Q: The target is a DUF3152 domain-containing protein: MDVEQGLELDGALFAEAVQKTLNDNRSWAHNGARTFERIHSGQPDFVITLASPDTTAEWCAKSGLDTTVDNVSCDSAATERVMINADRWARGSETYGDEIHAYRQMLINHEIGHRLGFNHVTCDKDGDLAPVMQQQSKFLDHDGITCRPNPWAYPQS

The starting minibinder is: QKYNKFDSFRILDPHKTGRPYKEYSESDDAYYKPEKLSDGKYKLTLILKDGKSESIEYEAKPSDSDEEIMKKVDKVVKELKKKLNY

Computed backbone of the complex, before any changes:
Amino acid sequence: MDVEQGLELDGALFAEAVQKTLNDNRSWAHNGARTFERIHSGQPDFVITLASPDTTAEWCAKSGLDTTVDNVSCDSAATERVMINADRWARGSETYGDEIHAYRQMLINHEIGHRLGFNHVTCDKDGDLAPVMQQQSKFLDHDGITCRPNPWAYPQS
Amino acid sequence: QKYNKFDSFRILDPHKTGRPYKEYSESDDAYYKPEKLSDGKYKLTLILKDGKSESIEYEAKPSDSDEEIMKKVDKVVKELKKKLNY
């Protein structure tokens, strides 16, 4: 976990939120199907990184992703970095309203889902929970149905 | 760019990476130990805080999707919990 210096954000709170989110049984670690082992040395599989929009864009461009148009986060798949856009981390989204804690959990799980190889999907039925791999910052309504906000890969754990 | 650094992560997924894995899933009272025995053969052990444990072997093909693997693991977890009265 890395936090860009000079952000007006608490890096220790970011690290705590990442740790708590990834260790929840509703995460991608559900029922021991996989685990996220913390390491302080050696080759990581990812470094989740809280960074400014400009630094986010720089890392995401290394993987052919343009995060500047929608001011988003990315999994920089050609690198070890999973980029969390600090402006989004601070502000959340209209679709999550005042639920900043849930938004941050969604953001962590969504970008790690990309690192695991999952692509974007949507909910299939009106009133269902959005899959964590839905672009929930962008929309909850599509094709005449409304999905409910959901931060978890396995929300029924 | 300069970063304040915290611990990084490895992904321990016995079905995909082929890495020897050290695992742990949470609970205040229990943890899981997944193991790859051979290609397509796996074991899940549930270990309680008091040291009681049970293991179940299961099969997963390289062609199985994550959804198919998770269904198998969830069934194994249910059976392990039943065996340990957990």

A: All structures and outcomes here are computed, with each mutation's effect inferred from a predicted complex rather than measured.

Q: Binder Y3, in the first strand, rests against target D2, V3, E4, T49 and R81 and hydrogen-bonds to W59. State how Y3->K alters the interaction.

A: The predicted interaction is diminished. The model cannot place this design reliably, so its contacts are unknown. Lysine probably cannot replace the ring's broad packing surface.

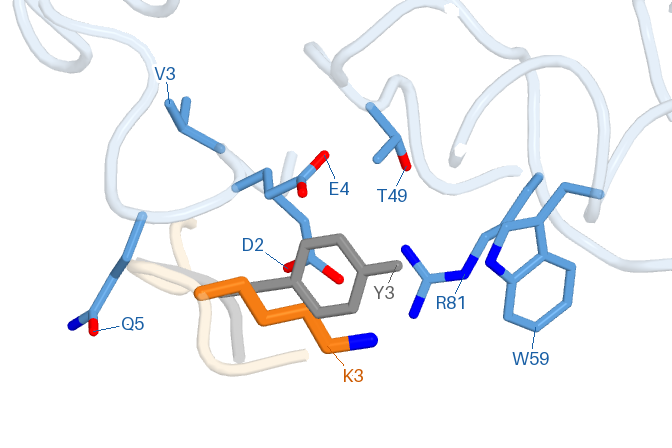
Y3->K near target D2, W59 and R81, with the old side chain gray, the new one orange and target residues blue. In every panel, a dashed line is a polar contact in that particular model; only those that persist from model to model count as bonds in the text.

Q: Binder F6, on the same strand, contacts target M1, V3, G11, A12 and A15. Predict the direction in which F6->L shifts affinity.

A: Neither direction; predicted affinity is about the same. Leucine touches only M1 but keeps the backbone hydrogen bond to it, which may matter more than the ring. The starting design stays.

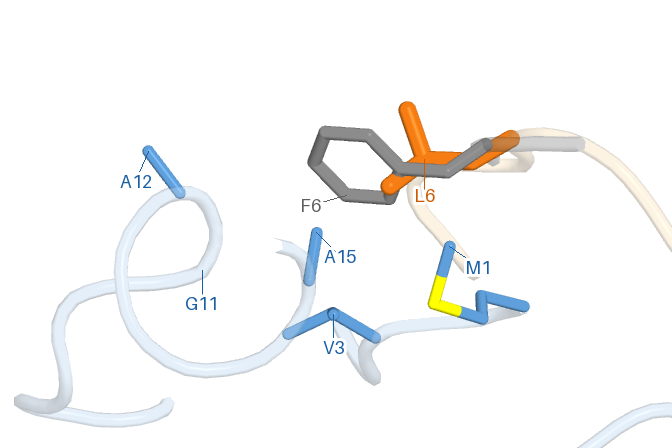
F6->L with target M1, V3, A12 and A15.

Q: Binder E26, in a loop, only grazes target N23 and N25. Could E26->V weaken the interaction?

A: Unlikely; it is predicted to strengthen it, and this design becomes the running best. Valine just brushes N23, so the contacts don't explain the gain.

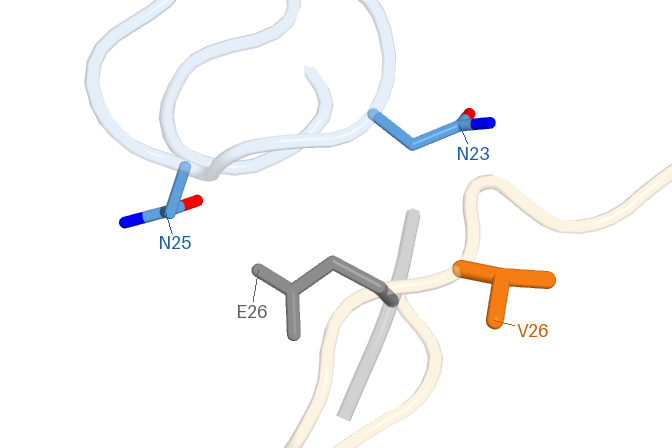
E26->V beside target N23 and N25.

Q: Binder K5, in the first strand, forms a salt bridge with target D2 but lies near the positive R81. Is K5->E worth it?

A: Not for binding; no real change is expected, and K5 stays. Glutamate sits near the negative D2 instead. With both charges nearby, this site may have little preference for either.

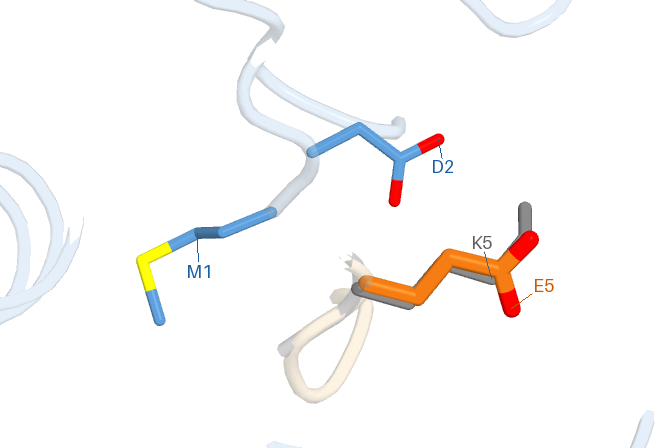
K5->E with target M1 and D2.

Q: Binder V73, in the helix, leans on target N31. How does V73->D alter the interaction?

A: The predicted interaction is greatly diminished, and no dependable pose emerges. Burying a charge at a nonpolar packing position is probably costly, and aspartate also suits helices poorly.

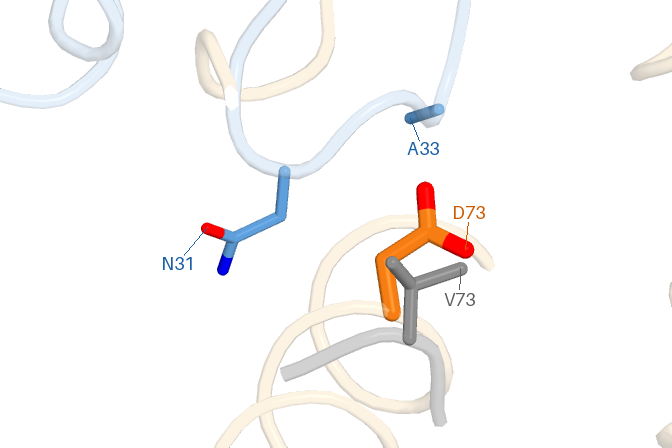
V73->D laid onto the earlier design's pose, with target N31 and A33.

Q: Binder D66, also in the helix, makes a salt bridge with target R34 and touches F118. Which way does D66->G shift affinity?

A: Downward; predicted affinity drops, and the binder's placement becomes uncertain. Glycine cannot pair with R34 and may also loosen the helix.

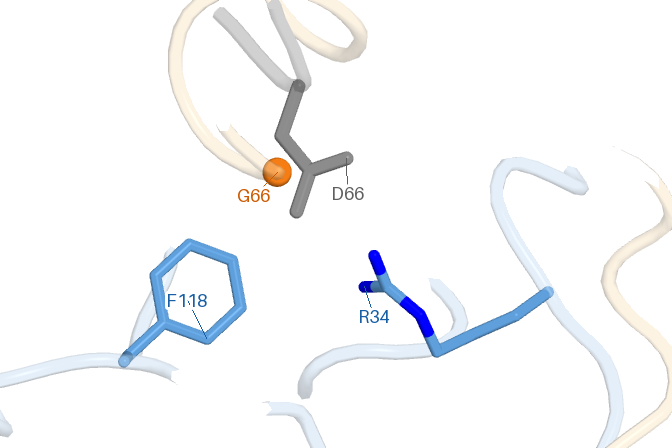
D66->G with target R34 and F118.

Q: Binder V73 sits against target N31. Could V73->L weaken the interaction?

A: Unlikely; it is predicted to strengthen it greatly, giving a new running best. Leucine reaches target A33 as well as N31, and binder Y21 gains contact with A33, although binder D74 loses hydrogen bonds to target H30 and N31. A longer nonpolar side chain seems to fill this space better.

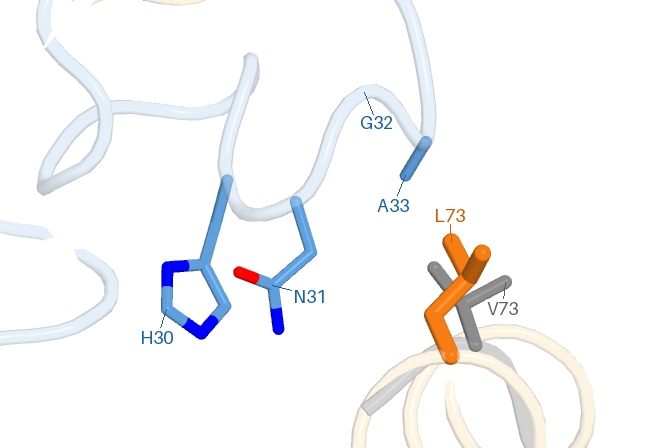
V73->L with target H30, N31, G32 and A33.

Q: Binder E23, in the loop, touches target E37 and hydrogen-bonds through its backbone to T35. Is E23->M worth it?

A: Probably not; binding is predicted to fall sharply. Methionine lies against T35 without that bond, and binder H15 loses its hold on target A33. The loop may have shifted.

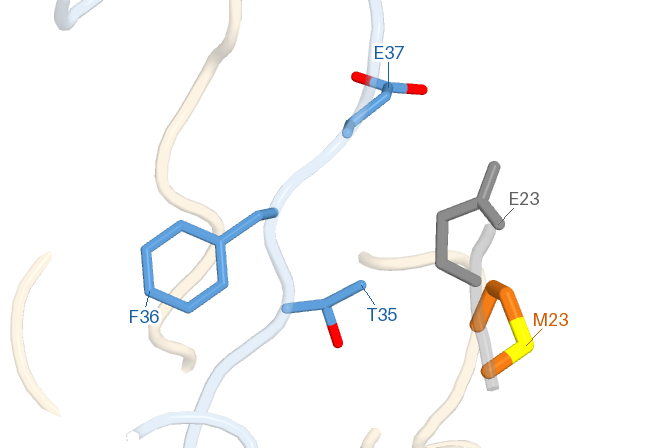
E23->M with target T35, F36 and E37.

Q: Binder S25, in that loop, hydrogen-bonds to target N25 and the backbone of A29. State how S25->F alters the interaction.

A: The predicted interaction is much diminished. Phenylalanine makes neither bond and only skims target N23. The ring lacks a hydroxyl and is probably too bulky for the site.

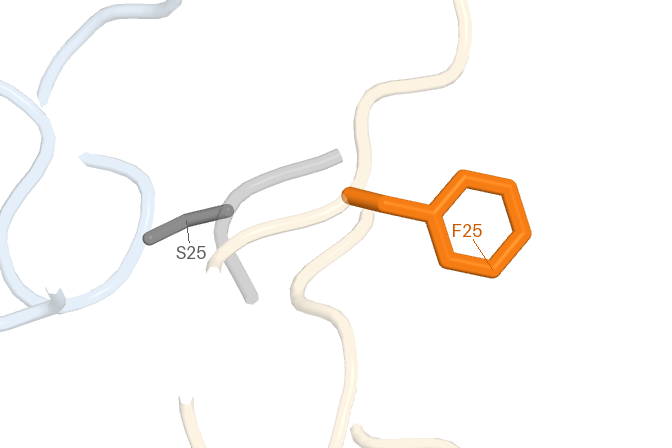
S25->F, with the old binder laid onto the new pose and no target residue close enough to draw.

Q: Binder Y21, also in the loop, lies against target A33 and R34 and hydrogen-bonds to the backbone of G32 and A33. Which way does Y21->D shift affinity?

A: Steeply downward, by the prediction. Aspartate makes no lasting target contact, despite the positive R34 nearby. It is probably too short to replace tyrosine's packing and bonding.

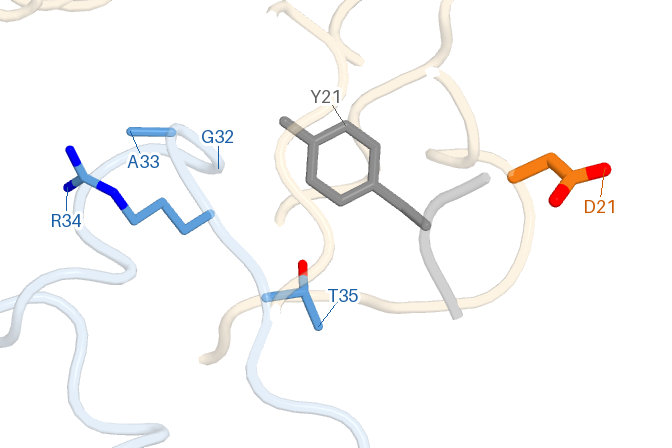
Y21->D with target G32, A33, R34 and T35.

Q: Binder P14, early in the loop, has no consistent contact with the target. Could P14->I weaken the interaction?

A: Unlikely; stronger binding is predicted, and the mutation joins the running best. Isoleucine also stays off the target. However, binder E23 gains a hydrogen bond to target Q19, and binder Y21 and S25 add packing, while binder D13 loses its salt bridge with target R34. Removing proline's backbone constraint may let the loop settle differently.

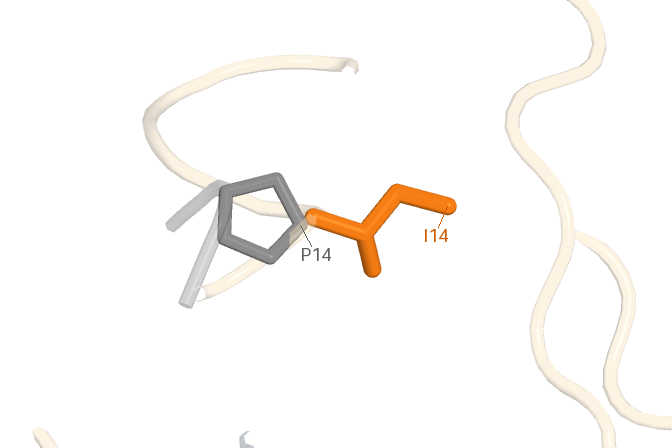
P14->I, with no target residue close enough to draw.

Q: Binder S25 now both packs against and hydrogen-bonds to target N25 and A29. Is S25->E worth it?

A: Probably not; a large fall in binding is predicted. Glutamate merely grazes target N23, and binder K22 and E23 lose polar contacts, though binder D13 regains its salt bridge. Both replacements are larger than serine, suggesting that only a small residue fits.

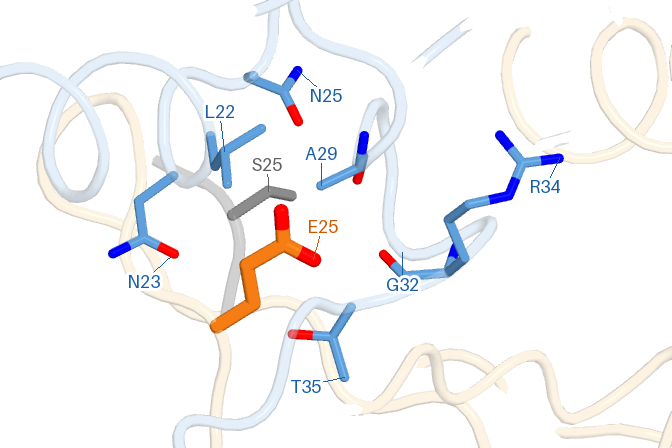
S25->E with target N23, N25, A29 and T35.

Q: Binder Y32, in the second strand, covers target N25 and N31. How does Y32->E alter the interaction?

A: The predicted interaction is greatly diminished. Glutamate touches only N31, and binder E23 and S25 lose hydrogen bonds to the target. The ring may help hold that loop in place.

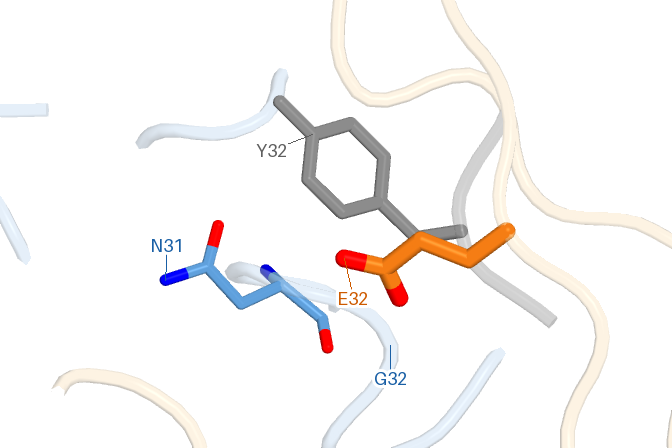
Y32->E, with the old binder laid onto the new pose, near target N31 and G32.

Q: With binder Y32 still against target N25 and N31, predict the direction in which Y32->Q shifts affinity.

A: Downward; predicted affinity drops a long way. Glutamine also reaches only N31, and binder E23 loses its bond to target Q19. Since a neutral residue suffers too, the missing ring is a likelier cause than charge.

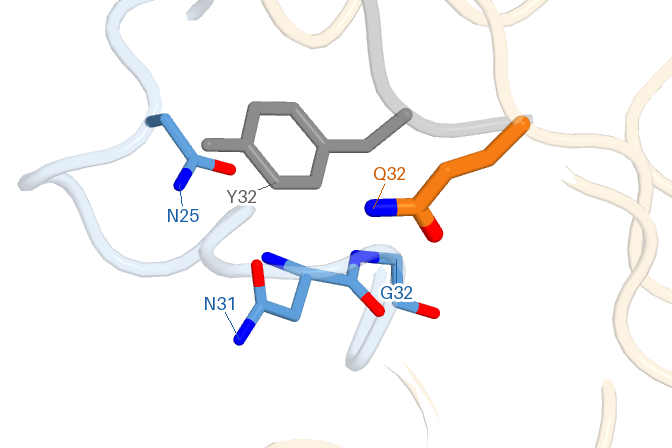
Y32->Q with target N25, N31 and G32.

Q: Binder F9, in the first strand, nestles among target M1, V18, L22, F36, R38 and F46. Could F9->W weaken the interaction?

A: Unlikely; predicted binding stays similar, so F9 remains. Tryptophan reaches target I48 and hydrogen-bonds to Q19, but gives up L22 and a backbone bond to F46, while binder F6 loses target A12 and A15. These changes may cancel.

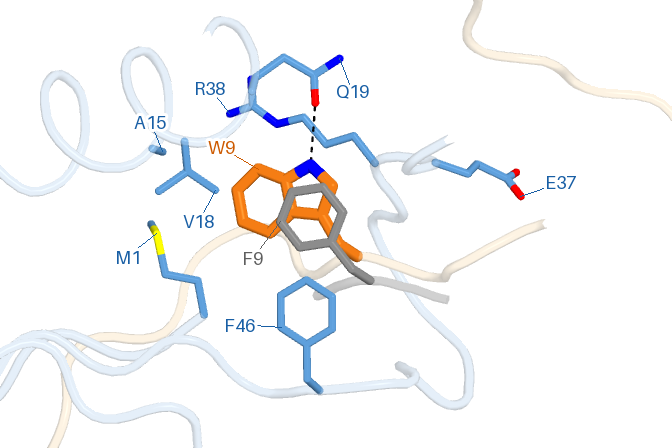
F9->W with target M1, V18, Q19 and F46.

Q: Which design is best overall?

A: The one carrying E26->V + V73->L + P14->I, with a confidently modelled interface and far better predicted binding than the start: QKYNKFDSFRILDIHKTGRPYKEYSVSDDAYYKPEKLSDGKYKLTLILKDGKSESIEYEAKPSDSDEEIMKKLDKVVKELKKKLNY

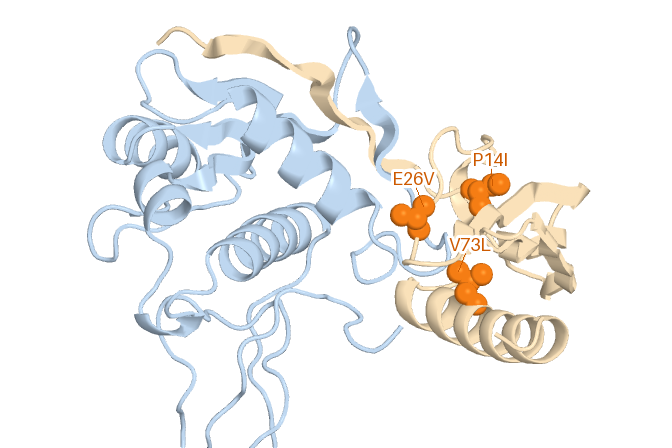
The final complex, with the target pale blue, the binder pale orange and the changed side chains as orange spheres.

Q: What does this target want from a binder?

A: The predictions favor a first strand that pairs with the target's backbone, with tyrosine at binder position 3 and large hydrophobic residues at 6 and 9. Leucine is tolerated at 6, tryptophan at 9, and either charge at 5.

The region from target N25 to T35 appears more selective. There the predictions favor binder Y21 and E23, a small hydrogen-bonding serine at 25, the ring of Y32, D66 opposite target R34, and nonpolar leucine at 73. Isoleucine at 14 and valine at 26 help, perhaps indirectly. The changes they disfavor are enlarging binder position 25, putting aspartate at 73 or glycine at 66, placing methionine at 23, and trading these tyrosines for nonaromatic polar residues.